A tyrosine on one strand of the target, a bacterial SnoaL-like domain-containing protein, lies where a loop of a 63-residue minibinder runs into its third helix, and side chains from both gather around it. All structures described here, and every gain, loss or lack of change, are computed rather than measured.

Target sequence: MSVAVAAAPQKAMPTEALFERYHVGWTSKDPDLIASLHSADTIFLLHDGSPPIEGREALRDHCRTLFATYDFSMIEGRRLYGADYWVFDWTMVLTLPLAGGEAFIAHVDMVDVVMVNAAGEVVSKDVYPDAQAMAAAFARAGIVR

Starting binder: SKGEDAYALMMMAEAIARARRLKKKGKEGSDDDPLVQALAKLSDEDLDDIEAYVQEIKALLKQ

That tyrosine, target Y128, belongs to a surface of strands on which nonpolar L80, V87, V111, V113 and M115 lie alongside charged R78, D89 and D109. Each round alters the template, meaning the best design so far, and is judged against it.

Round 1 makes I57Q in helix 3, and predicted affinity is much lower. The isoleucine rests against target Y85, whereas the variant cannot be placed reliably. Lost nonpolar contact may matter in this template, but no dependable structure confirms it.

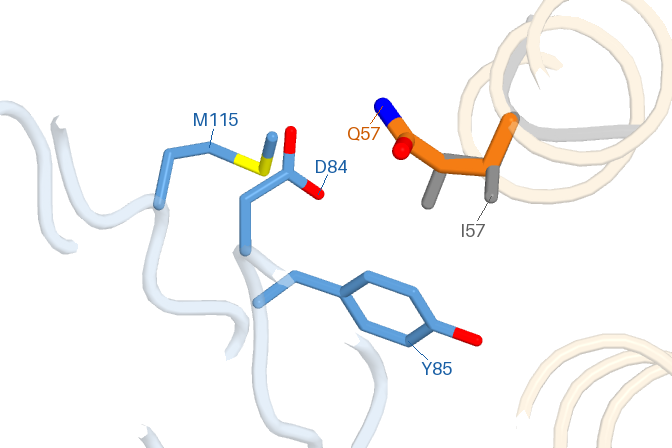
I57Q overlaid on the earlier pose near target D84, Y85 and M115, with the old side chain gray, the new one orange and target residues blue. These views use one predicted model apiece and draw its polar contacts as dashes; the text follows the consensus of the predictions, so the two can differ.

With D49K, round 2 is expected to give a far weaker binder. The helix 3 aspartate lies close to the like-charged target D126, but also touches and hydrogen-bonds to target Y128. The variant has no trustworthy pose; losing that bond may outweigh any relief of repulsion.

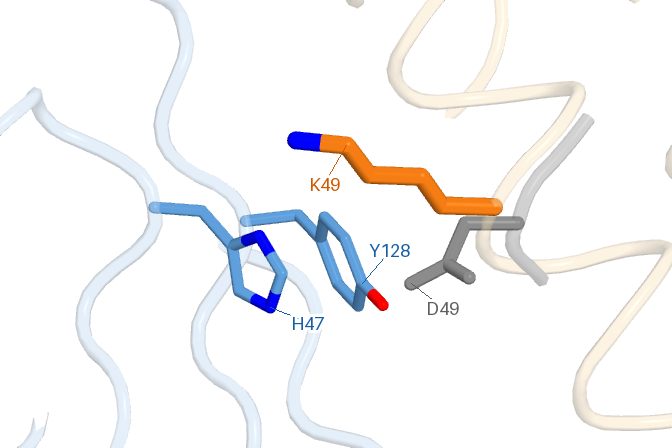
D49K beside target H47 and Y128.

Round 3 combines M12I+D46E, and the modelled interface deteriorates. Binder M12 reaches from helix 1 to target L80 and V87, while binder D46 in helix 3 meets target Y128. A branched isoleucine or a longer acid could disturb either fit, but the pose is uncertain and the effects cannot be separated.

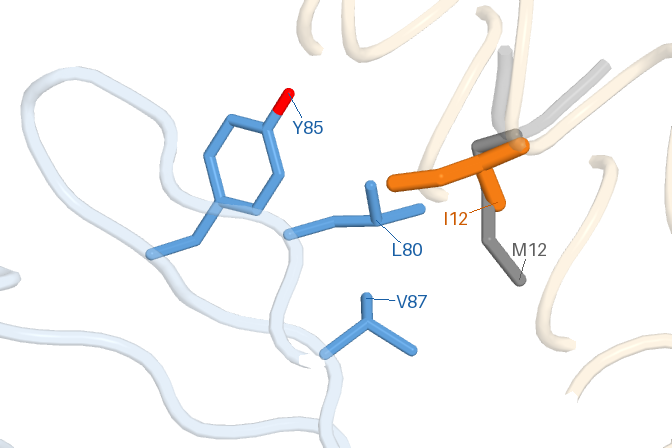
M12I superimposed on the earlier pose, with target L80, Y85 and V87.

In round 4, A38S is computed to be unfavorable. The helix 2 alanine sits against target D89, and no clear binding mode emerges with serine. Its weaker helix propensity is one possible cause.

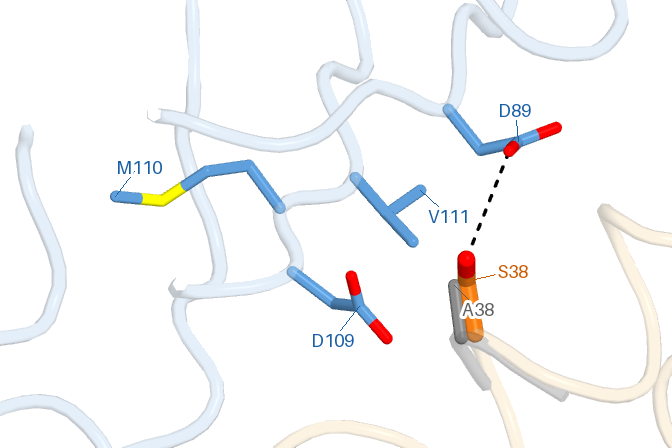
A38S among target D89, D109, M110 and V111.

Round 5 introduces Y53F, and predicted affinity is much higher. The helix 3 tyrosine contacts target V113, M115 and D126, hydrogen-bonding to the last. Phenylalanine gives up the aspartate, keeps both nonpolar partners and adds target Y85. The ring probably settles better into this hydrophobic patch without a hydroxyl to accommodate, even at the price of a hydrogen bond. Y53F enters the template.

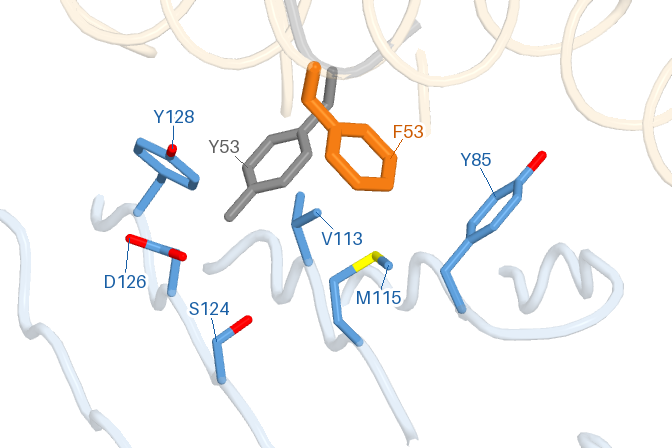
Y53F with target Y85, V113, M115, S124, D126 and Y128.

A8Y follows in round 6, and the modelled interface deteriorates sharply. The helix 1 alanine only grazes target Y81, G82 and Y85, whereas tyrosine lands on a different patch, target V111, Y128, P129 and D130. The binder shifts, and its E4, D5 and L35 lose target M13, G82 and R78, respectively. The original arrangement apparently has no room for the ring.

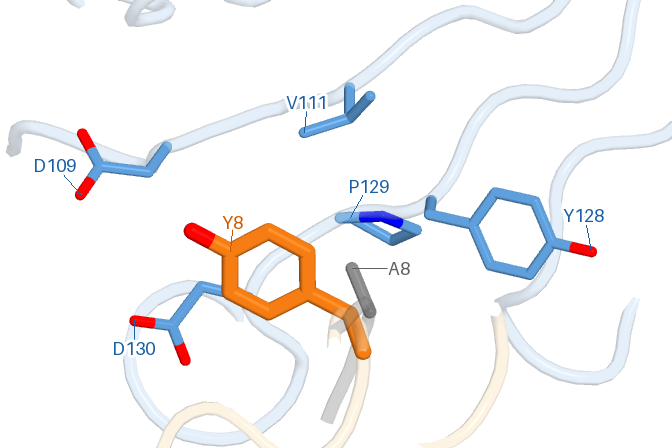
A8Y with the old binder laid onto the new pose, near target V111, Y128, P129 and D130.

The round 7 pair, D33W+L42V, is computed to be strongly unfavorable. Both positions lie in binder loops: D33 forms a salt bridge with target R78, and L42 nestles against target V111, Y128 and P129. Tryptophan removes the charge and valine shortens the reach, so either could explain why the variant finds no settled placement.

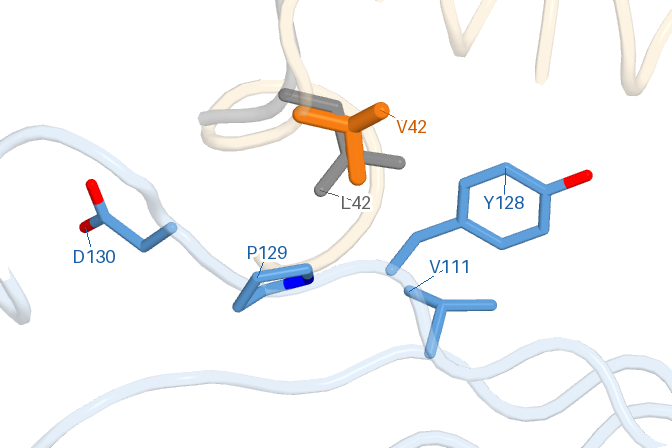
L42V overlaid on the earlier pose beside target V111, Y128, P129 and D130.

Round 8 returns to I57Q, now alongside binder F53, and the variant is expected to be a stronger binder. Glutamine keeps the contact with target Y85. In helix 1, binder D5 and L9 now also meet that tyrosine, with D5 hydrogen-bonding to it while ceasing to pack against target A83. This fuller enclosure of the ring may explain the gain, and the contrast with round 1 shows that a substitution's effect can depend on a neighbor one helical turn away. I57Q is carried forward.

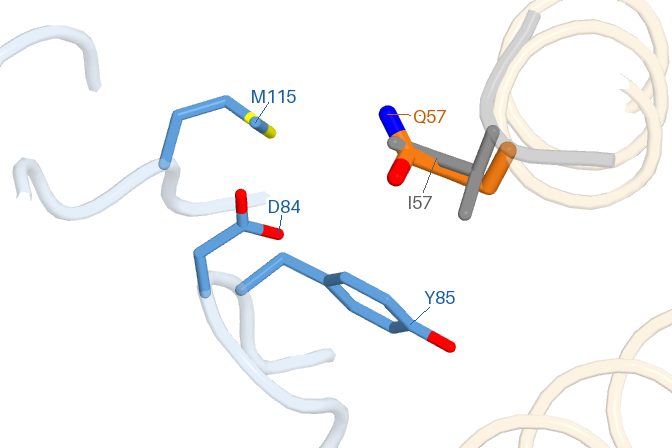
I57Q next to target D84, Y85 and M115.

For D33W+L35Y in round 9, predicted affinity is far lower. The new helix 2 tyrosine retains leucine's contacts with target R78 and D89, adds target L80, and hydrogen-bonds to the target backbone at R79 and L80. The tryptophan, however, finds no steady partner in place of the salt bridge to target R78. Binder D5 also loses target Y85, and binder M11 loses target L80. Together these losses seem to outweigh the new bonds.

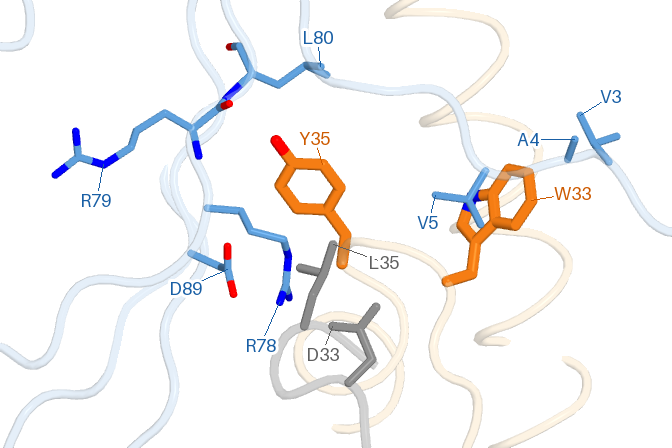
D33W+L35Y with target R78, R79, L80 and D89.

Round 10 tests L42F, which is computed to be highly unfavorable. Leucine's fit against target V111, Y128 and P129 gives way to an unresolved pose. Both side chains are hydrophobic, so the site probably discriminates by size and shape.

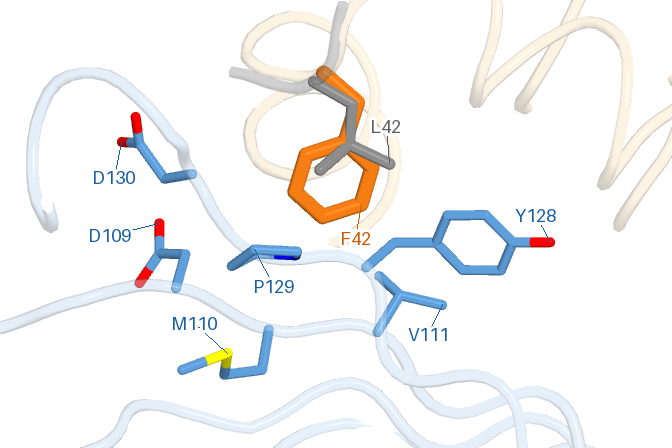
L42F near target D109, M110, V111, Y128, P129 and D130.

I50L+F53V, in round 11, is expected to make a much weaker binder. In helix 3, I50 touches target Y128 and F53 spans target Y85, V113 and M115. Valine is unlikely to cover as much surface as the ring, but the variant lacks a reliable pose and the leucine may also contribute.

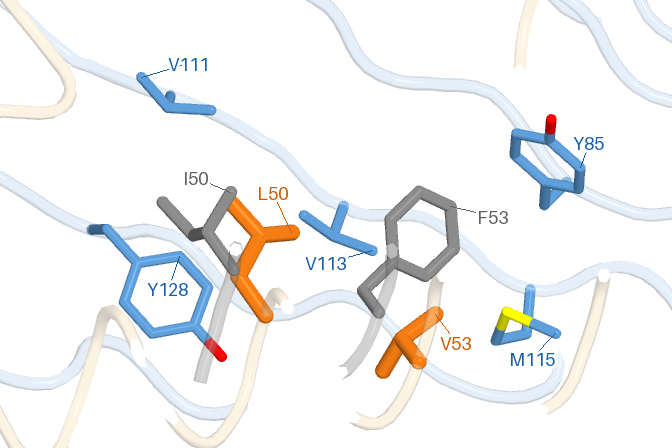
I50L+F53V facing target Y85, V111, V113, M115 and Y128.

Round 12 brings Q57F, and the modelled interface deteriorates markedly. Phenylalanine keeps target Y85 and adds target M115. Binder D5, though, loses its packing and hydrogen bond with target Y85 and again rests on target A83. The larger local contact may come at the expense of the arrangement in helix 1.

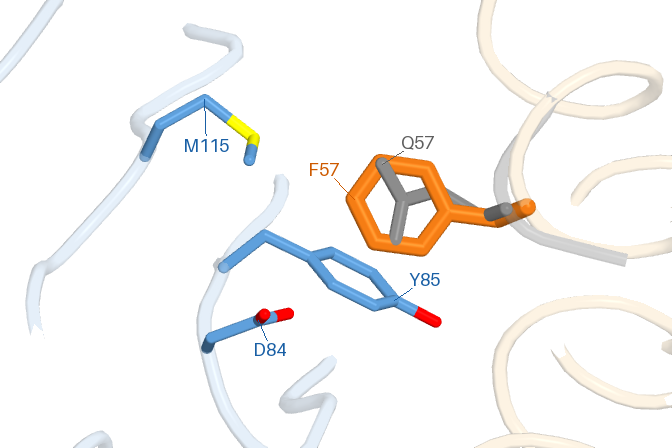
Q57F beside target D84, Y85 and M115.

With I50L+Q57L in round 13, predicted affinity is much lower. The original residues meet target Y128 and Y85, respectively, and the variant cannot be positioned with confidence. The contacts do not reveal which leucine is responsible.

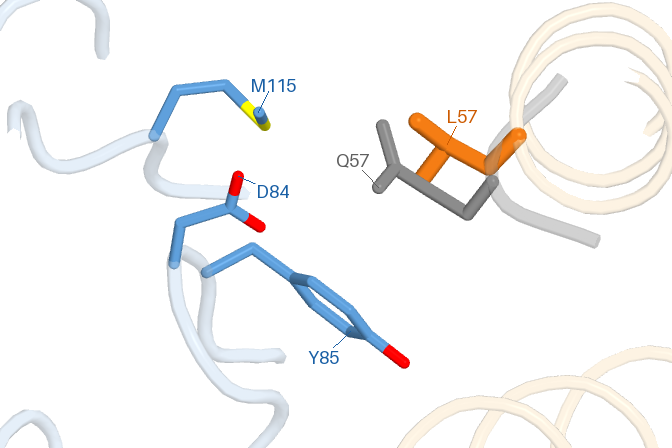
Q57L with target D84, Y85 and M115.

Round 14 places L35K in helix 2, and a far weaker binder is expected. Leucine lies against target R78 and D89. Lysine could in principle pair with the acid, but no dependable pose results, perhaps because it replaces nonpolar packing with a positive charge beside the arginine.

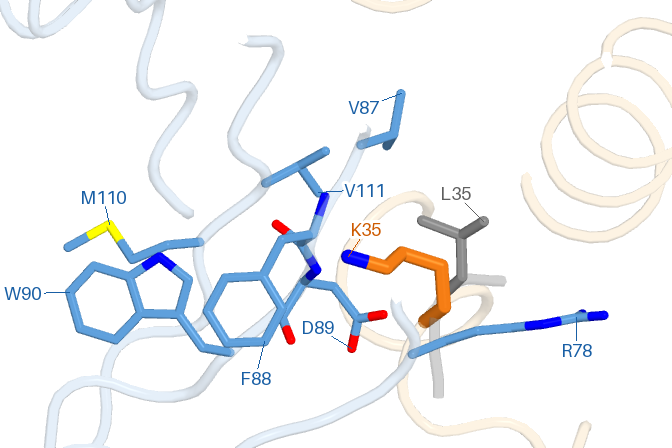
L35K superimposed on the earlier pose near target R78, V87, D89 and V111.

S1Y, in round 15, leaves predicted affinity essentially unchanged. The binder's terminal serine scarcely reaches target M13, while tyrosine lies against target K11, M13 and P14. Binder D5 also comes close to the like-charged target D84. Repulsion may offset the added contact, or packing at a chain end may be worth little. The template keeps its serine.

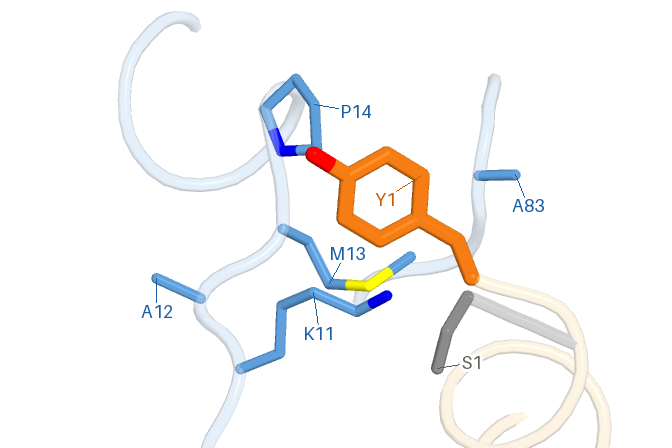
S1Y with the old binder laid onto the new pose, beside target K11, M13 and P14.

Round 16 joins A38K+Q57L, and the modelled interface deteriorates greatly. Where alanine makes only glancing contact in this template, lysine lies along target D89, W90 and D109 and forms a salt bridge with D89. Leucine still touches target Y85, but binder D5 stops packing there and binder M11 leaves target L80. Binder D5 and D49 also approach the target acids D84 and D126, respectively, although D49 gains a hydrogen bond to target Y128. Lost packing and repulsion plausibly dominate.

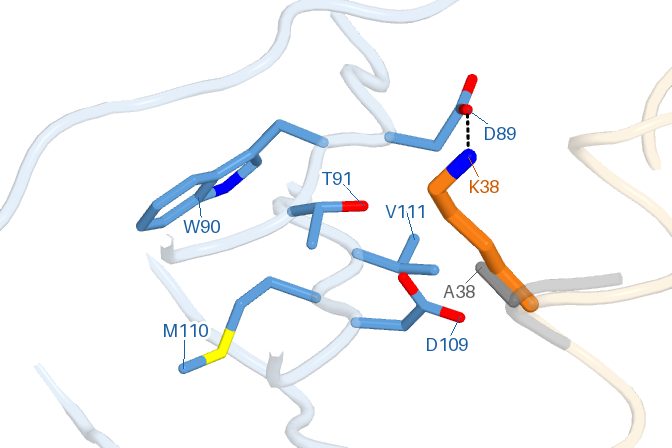
A38K among target D89, W90, T91 and D109.

Round 17 pairs E4Q+A38K, and predicted affinity is higher. Lysine again contacts target D89, W90 and D109, with the same salt bridge. In helix 1, glutamine rests on target M13, which glutamate only brushes, and binder A8 gains target L80. A positive side chain plausibly suits this acidic patch, and the comparison casts suspicion on Q57L in round 16, although none of these substitutions is tested alone. Both E4Q and A38K are retained.

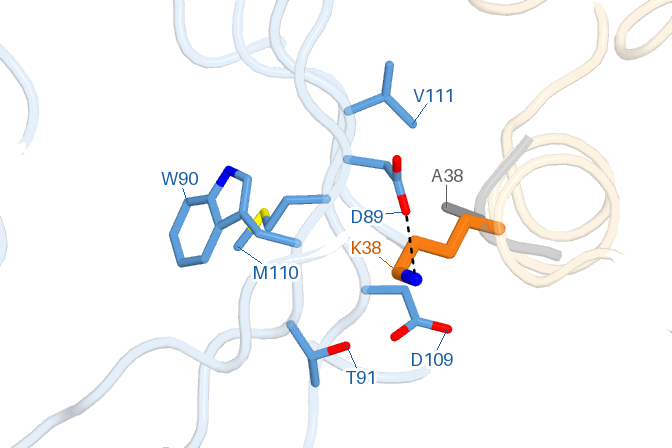
A38K with target D89, W90, T91, D109, M110 and V111.

The best design overall is therefore E4Q+A38K+Y53F+I57Q, which has a confidently modelled interface and much higher predicted affinity than the starting binder.

Its sequence: SKGQDAYALMMMAEAIARARRLKKKGKEGSDDDPLVQKLAKLSDEDLDDIEAFVQEQKALLKQ

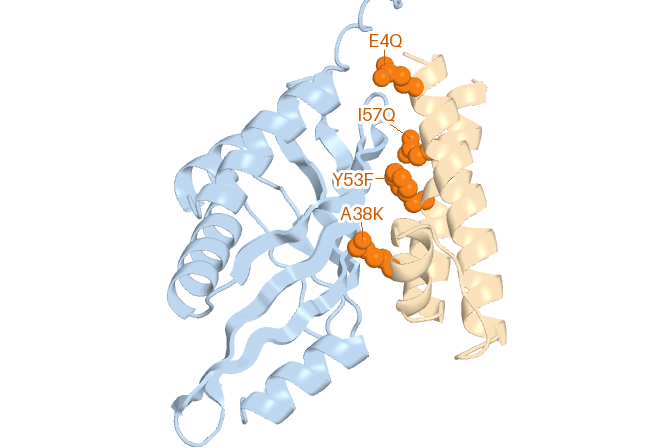
The whole final complex, with the target pale blue, the binder pale orange and the side chains of E4Q+A38K+Y53F+I57Q as orange spheres.

Against this target, the predictions favor closely fitted nonpolar side chains across the strands. The clearest preference is for phenylalanine at binder position 53, over target Y85, V113 and M115. Leucine suits binder position 42, against target V111, Y128 and P129, and binder M12 and L39 extend the nonpolar surface. Binder D46, D49 and I50 surround target Y128. With binder F53 present, glutamine is preferred at position 57, where it shares target Y85 with binder D5 and L9.

The favored design also matches the target's charges, pairing binder D33 with target R78, binder K38 with target D89 and binder K41 with target D109. In the binder, the predictions argue against aromatic bulk at positions 8, 42 and 57, lysine at 35 or 49, and serine at 38. They likewise disfavor variants that add local contacts while loosening those elsewhere, particularly around target Y85, L80 and R78.